Engineer: The target is the ribosomal processing cysteine protease Prp: MIRITVTLDENERVRELSLKGHAGYAEYGRDIVCAAVSALVETAVLGLENVAKIRIFPVKKEGYFHLVLPENEQEEKLSKASVILETTVLGLKDIARTYPAYVKFETRRKGGV

The starting nanobody, numbered sequentially, is: EVQLVESGGGVVQPGRSLRLSCAASGFPIFLLQMHWVRQAPGKGLEWIGNIDPVGNTKYNPSLKSLVTISRDDSTNTLYLQMNSLRAEDTAIYYCARKQDDRSPEFYWGKGTLVTVSS

Folding the sequences together gives this model.
Amino acid sequence: MIRITVTLDENERVRELSLKGHAGYAEYGRDIVCAAVSALVETAVLGLENVAKIRIFPVKKEGYFHLVLPENEQEEKLSKASVILETTVLGLKDIARTYPAYVKFETRRKGGV
Amino acid sequence: EVQLVESGGGVVQPGRSLRLSCAASGFPIFLLQMHWVRQAPGKGLEWIGNIDPVGNTKYNPSLKSLVTISRDDSTNTLYLQMNSLRAEDTAIYYCARKQDDRSPEFYWGKGTLVTVSS
Repeated sequence: MIRITVTLDENERVRELSLKGHAGYAEYGRDIVCAAVSALVETAVLGLENVAKIRIFPVKKEGYFHLVLPENEQEEKLSKASVILETTVLGLKDIARTYPAYVKFETRRKGGV
Repeated sequence: EVQLVESGGGVVQPGRSLRLSCAASGFPIFLLQMHWVRQAPGKGLEWIGNIDPVGNTKYNPSLKSLVTISRDDSTNTLYLQMNSLRAEDTAIYYCARKQDDRSPEFYWGKGTLVTVSS
């Protein structure tokens, strides 16, 4: 199972994306669920760096991915990042809806005052 | 700015059906769990149900057979379908979203009044 966690900031924007585990839909190299999730996530990274012009340093390990937007980015870049990440989240939740035994989706919001 | 605006309330005869809408702005509705809550005259708040980001719904067991929650992500709108309305369903109906994961506080809409009367 892949566990997807989206974290929102105080401005209702996606700030973090975390993926843990493996889908287990099929063997490695044939797992279309893992492939679909990986394609969406890697596309999001490309969009953040090349379209929003935000330098990011995602953590990538076997069965683990974690992306956090940097502190103190320009508003224009954050607006573009929000579009990219919201689009990515739409794709990820659609996979979770289609393959609920293999992908779990959760949204968190950091505590605010 | 987070805003929730309910609509579709009014006077309706017993036994009829009614669909309420909640237009959300300031956040994409598909990112968070959304709730419907009601308050009858002189009563406390009663939870009706919720819908999570992937579309799974949960309902108050006492209302489960009478209500359906749905969402249209493209219009950023939450819906409450109510069937076989009764006089005791007369209430102000609110859509709601938690302010954060650990807080008991919610963003509330202004509410829409449903009156079930002959």

Analyst: All structures and binding effects here are computed predictions, not measurements.

Engineer: Does T57→I + R102→F hurt or help binding?

Analyst: It helps greatly in the prediction, and this mutant becomes the baseline. In CDR3, R102 sits near the target's like-charged R108, whereas F102 packs against target E106 and R108. Binder G55 also gains a backbone hydrogen bond to target R97. CDR2 position 57 makes no steady contact either way, so relieved repulsion at 102 is a plausible cause, though neither edit is isolated.

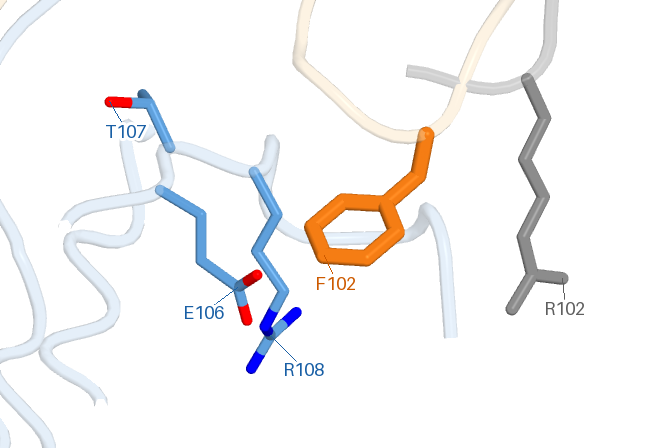
R102→F near target E106, T107 and R108, with the old binder overlaid on the new pose (old side chain gray, new orange, target blue). Each close-up shows one of several predicted models, with close polar atoms joined by dashes; the text follows the consensus of the predictions, so the two can differ.

Engineer: Good or bad for binding: Q99→Y?

Analyst: Bad, as modelled. CDR3's Q99 has a backbone hydrogen bond with target R109, which tyrosine only grazes. New contacts elsewhere apparently don't compensate.

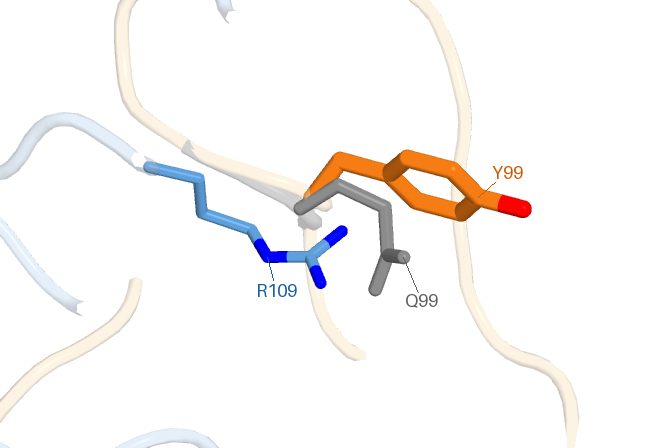
Q99→Y beside target R109.

Engineer: Suppose the binder carries F30→I + L31→T. Gain, loss or no real change?

Analyst: A large predicted loss. In CDR1, F30 rests on the target's helical V89, L90 and K93, while L31 contacts target V14 and V89 and has a backbone hydrogen bond to T107. The mutant cannot be placed reliably, perhaps because smaller side chains underfill this largely hydrophobic patch.

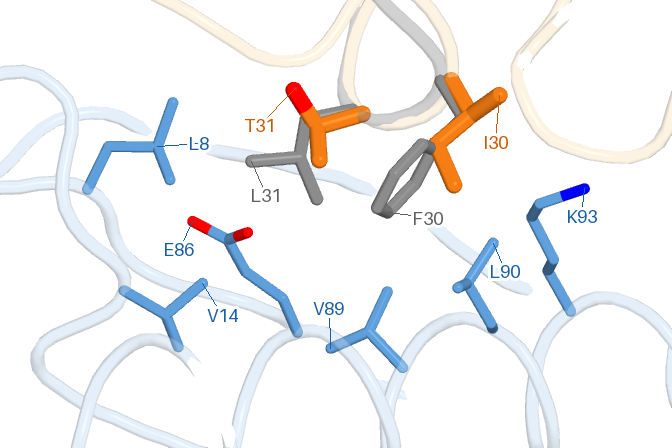
F30→I + L31→T overlaid on the baseline pose, with target V14, V89, L90 and K93.

Engineer: What would you expect G26→D to do to binding?

Analyst: Probably weaken it greatly. CDR1's G26 grazes target E12, and aspartate only brushes N11 and E12. Elsewhere, binder L32 leaves target L8, and binder Q99 loses its bond to target R109.

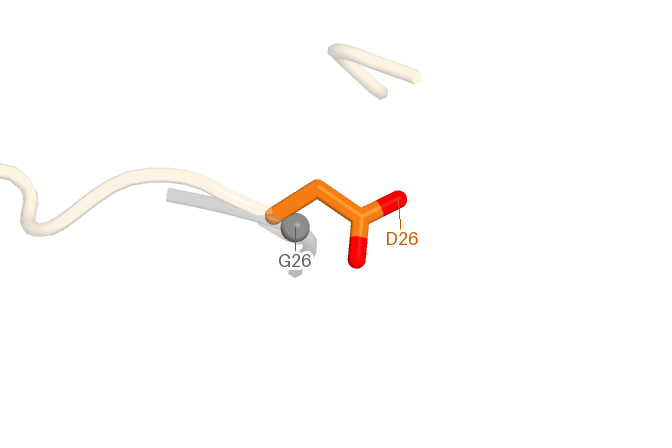
G26→D, with no target residue close enough to draw.

Engineer: Is binding lower or higher after R97→T in the binder?

Analyst: Much lower, by prediction. This CDR3 arginine forms a salt bridge with target E12, and with threonine the pose becomes uncertain. The bridge seems to outweigh any repulsion from nearby target R109.

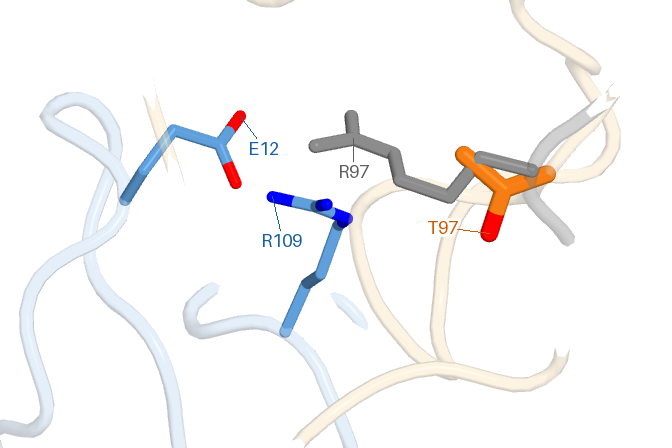
Binder R97→T overlaid on the baseline pose, with target E12 and R109.

Engineer: Does N56→D help or hurt?

Analyst: It is predicted to hurt badly. CDR2's N56 lightly touches target R97. Aspartate keeps no steady contact despite its complementary charge, and neighboring G55 loses its backbone bond to that arginine.

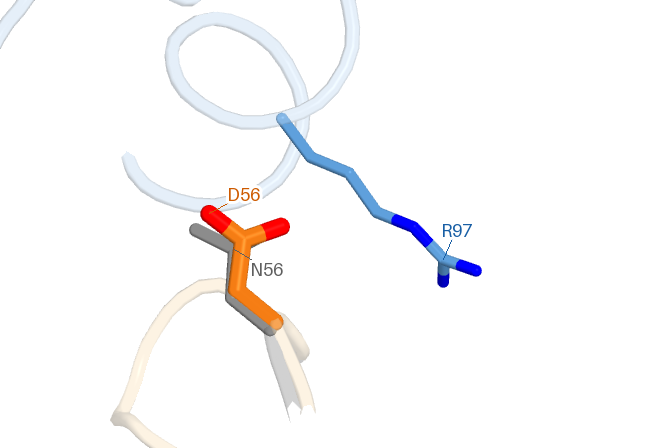
N56→D with target R97.

Engineer: Is F30→M good or bad?

Analyst: Bad, computationally. Methionine keeps target L90 and K93, adding contact with E86 and a backbone hydrogen bond to K93, but loses V89. A rigid ring may suit this helical surface better than a flexible chain.

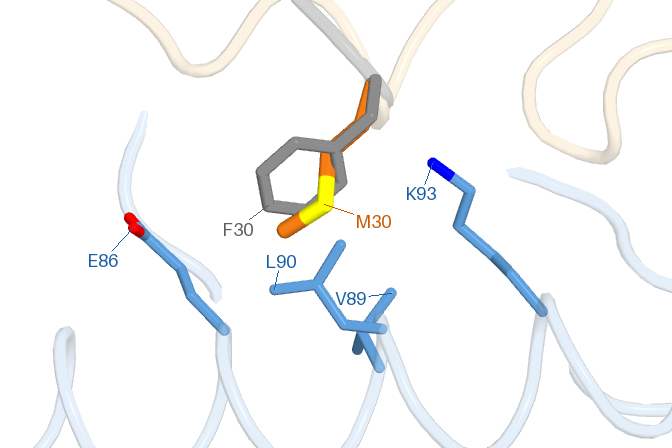
F30→M with target E86, V89, L90 and K93.

Engineer: Would L31→Q bring a gain, a loss or neither?

Analyst: A large computed loss. Leucine lies against target V14 and V89, while glutamine yields no dependable pose. A polar amide is probably a poor partner for two valines.

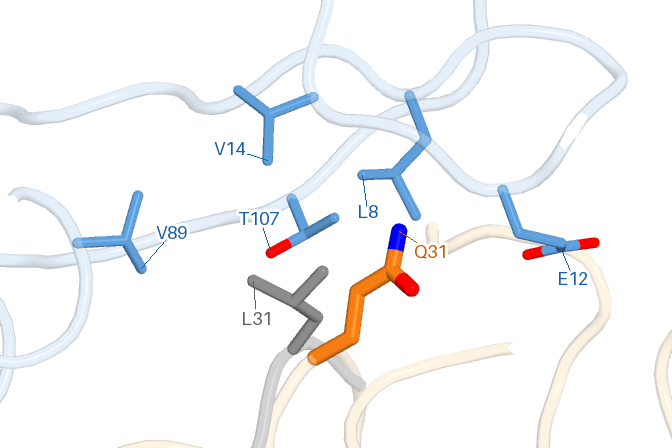
L31→Q overlaid on the baseline pose, with target V14, V89 and T107.

Engineer: What should P53→D do to binding?

Analyst: Probably weaken it. CDR2's proline packs against target F105; aspartate instead makes a backbone hydrogen bond to target K93. Binder V54 also loses F105, and CDR1's contacts shift. The new bonds apparently cannot replace the nonpolar packing.

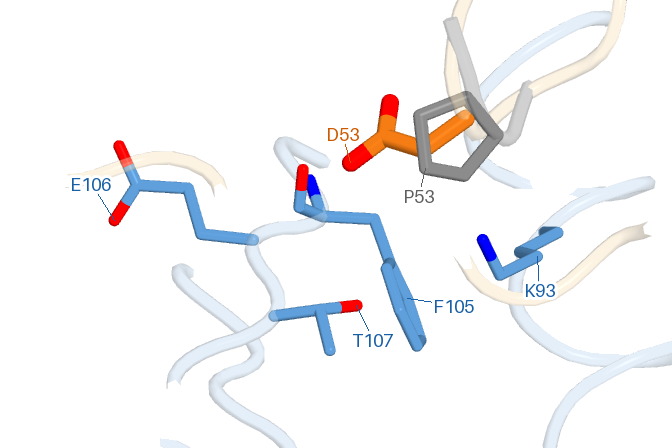
P53→D with target K93 and F105.

Engineer: Lower or higher binding with G26→H?

Analyst: Much lower, as modelled. Like aspartate, histidine only skims target N11 and E12, and binder Q99 loses its bond to target R109. Two such different replacements suggest the loop needs glycine's small size or backbone freedom.

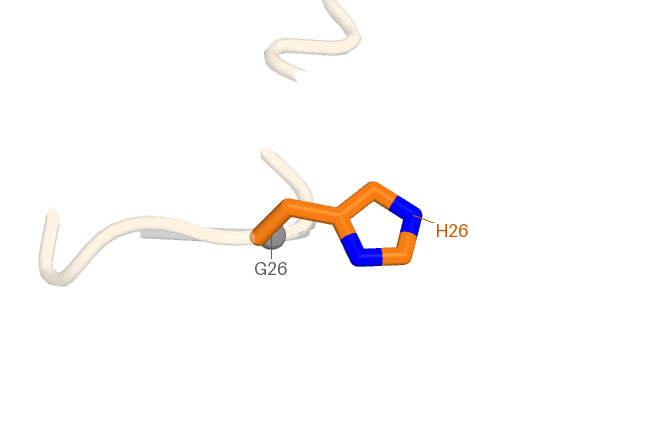
G26→H, with no target residue within drawing range.

Engineer: Does D101→K hurt or help?

Analyst: It hurts severely in the prediction. CDR3's D101 contacts target E106 and hydrogen-bonds twice to the backbone of T107, in a strand. Lysine leaves the pose unresolved, perhaps because its side chain cannot accept a hydrogen bond.

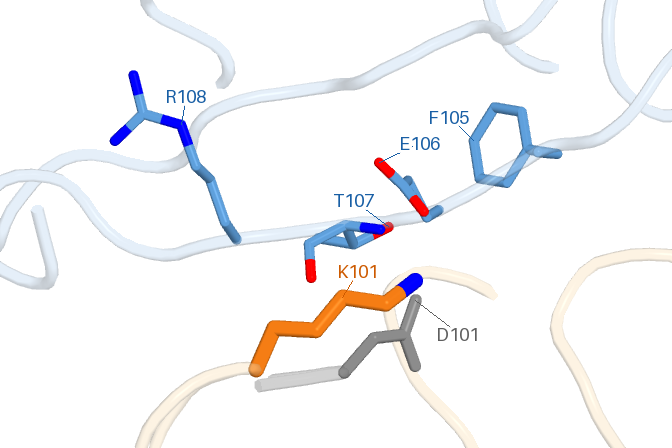
D101→K overlaid on the baseline pose, with target E106 and T107.

Engineer: Good or bad: P28→K?

Analyst: Good, by prediction, and it joins the baseline. Proline at this CDR1 position simply rests against target E86. Lysine keeps that contact and adds a salt bridge, the likely benefit, while binder F30 also reaches E86.

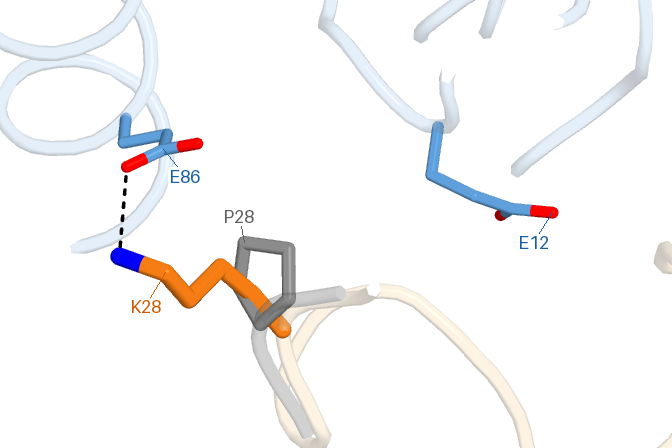
P28→K with target E12 and E86.

Engineer: Take L32→F + Q99→Y. Gain, loss or no change?

Analyst: A large predicted loss. In CDR1, F32 retains leucine's contacts with target L8 and T107, but binder L31 shifts from target V14 to L8. Y99 trades the hydrogen bond to target R109 for packing. Crowding at 32 is possible, but Q99→Y is unfavorable alone, so phenylalanine's share is unclear.

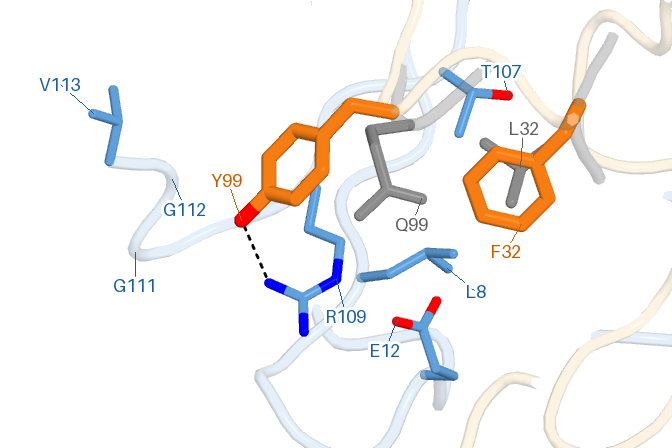
L32→F + Q99→Y with target L8, T107 and R109.

Engineer: What do you expect from L32→G?

Analyst: Probably much weaker binding. Glycine gives up target L8 and T107 and merely brushes R109, while binder L31 loses target V14 and its bond to T107. L32 may both fill space and brace its neighbor.

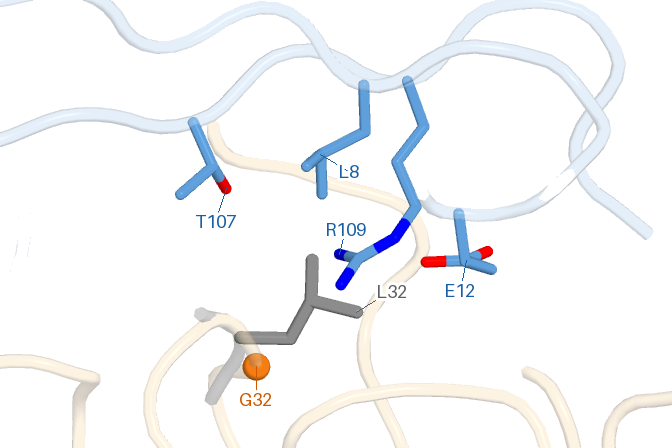
L32→G with target L8, T107 and R109.

Engineer: Is binding lower or higher after D101→L?

Analyst: It is computed to be far lower, with no reliable placement. Leucine roughly matches aspartate's shape but has no polar group for target T107's backbone. Together with lysine, this suggests the carboxylate matters.

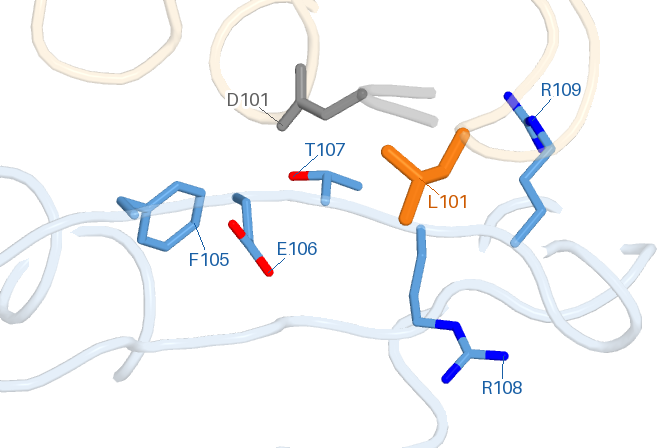
D101→L overlaid on the baseline pose, with target E106, T107 and R108.

Engineer: Does G55→E hurt or help?

Analyst: It helps in the prediction and enters the baseline. This CDR2 position exchanges a backbone hydrogen bond to target R97 for packing against it. Opposite charges may contribute, though no salt bridge appears.

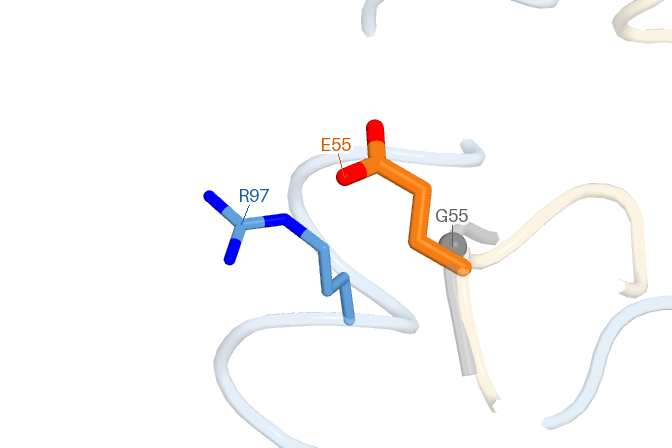
G55→E with target R97.

Engineer: Is V54→S good or bad?

Analyst: Bad, as modelled. CDR2's valine nestles against target K93, R97 and F105; serine hardly reaches those or A96, probably being too small and polar. Binder K28 also loses its salt bridge to target E86.

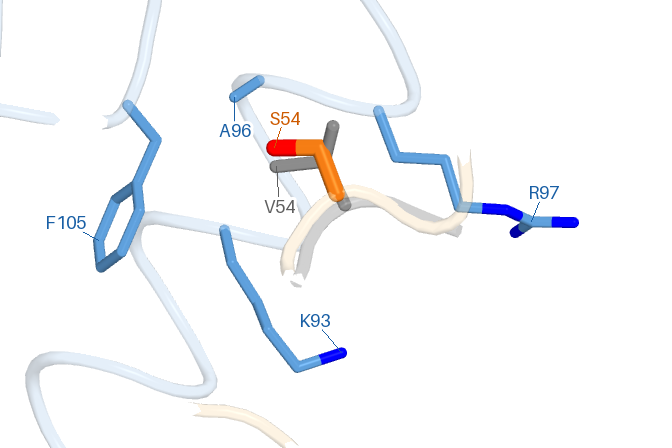
V54→S with target K93, A96, R97 and F105.

Engineer: With E55→R, is there a gain, a loss or neither?

Analyst: A large expected loss. Arginine still packs against target R97, but the like charges probably repel, and binder K28's salt bridge disappears.

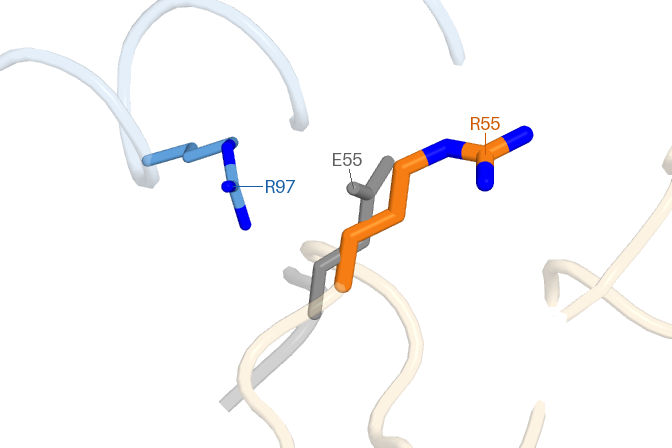
E55→R with target R97.

Engineer: What would E55→Y do to binding?

Analyst: Probably weaken it sharply. Tyrosine also contacts target R97, while binder V54 loses that contact. Since all three side chains reach the arginine, glutamate's advantage may be its charge or smaller bulk.

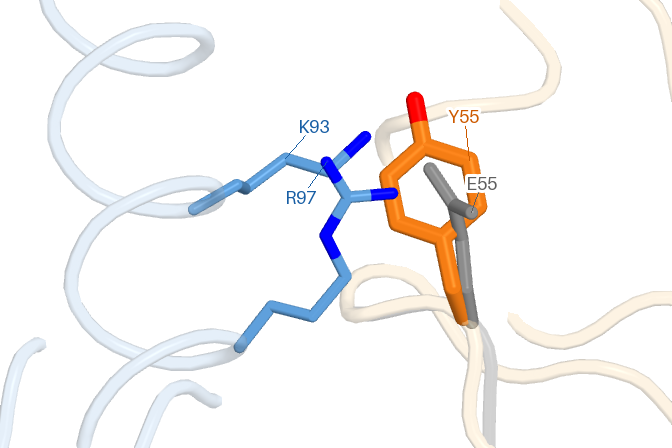
E55→Y with target K93 and R97.

Engineer: Which design is best overall?

Analyst: The one carrying P28→K + G55→E + T57→I + R102→F, predicted to bind far better than the start: EVQLVESGGGVVQPGRSLRLSCAASGFKIFLLQMHWVRQAPGKGLEWIGNIDPVENIKYNPSLKSLVTISRDDSTNTLYLQMNSLRAEDTAIYYCARKQDDFSPEFYWGKGTLVTVSS

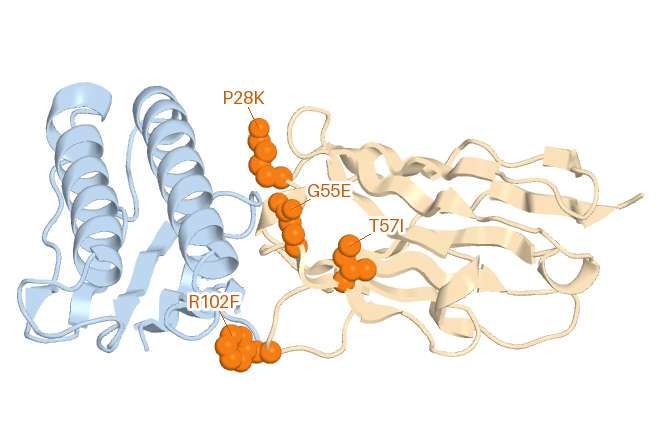
The final complex, with the target pale blue, the binder pale orange and side chains that differ from the start as orange spheres.

Engineer: What does this target want from a binder?

Analyst: The predictions favor a hydrophobic center: aromatic F30 against target L90 and K93, leucines at 31 and 32 against target V14, L8 and T107, and compact P53 and V54 against target F105.

Around it, they favor complementary charges, pairing binder K28 with target E86, binder E55 with target R97, and binder R97 with target E12. Along the target's strand, binder Q99 and D101 supply hydrogen bonds, and F102 adds packing, though its benefit is seen only together with I57.

They favor keeping the binder's G26 and N56, and avoiding smaller or polar residues in the center, tyrosine at 55 or 99, and positive charges facing the target's arginines. Opposite charge alone is not enough, as N56→D shows; the side chain apparently has to reach its partner without disturbing the contacts around it.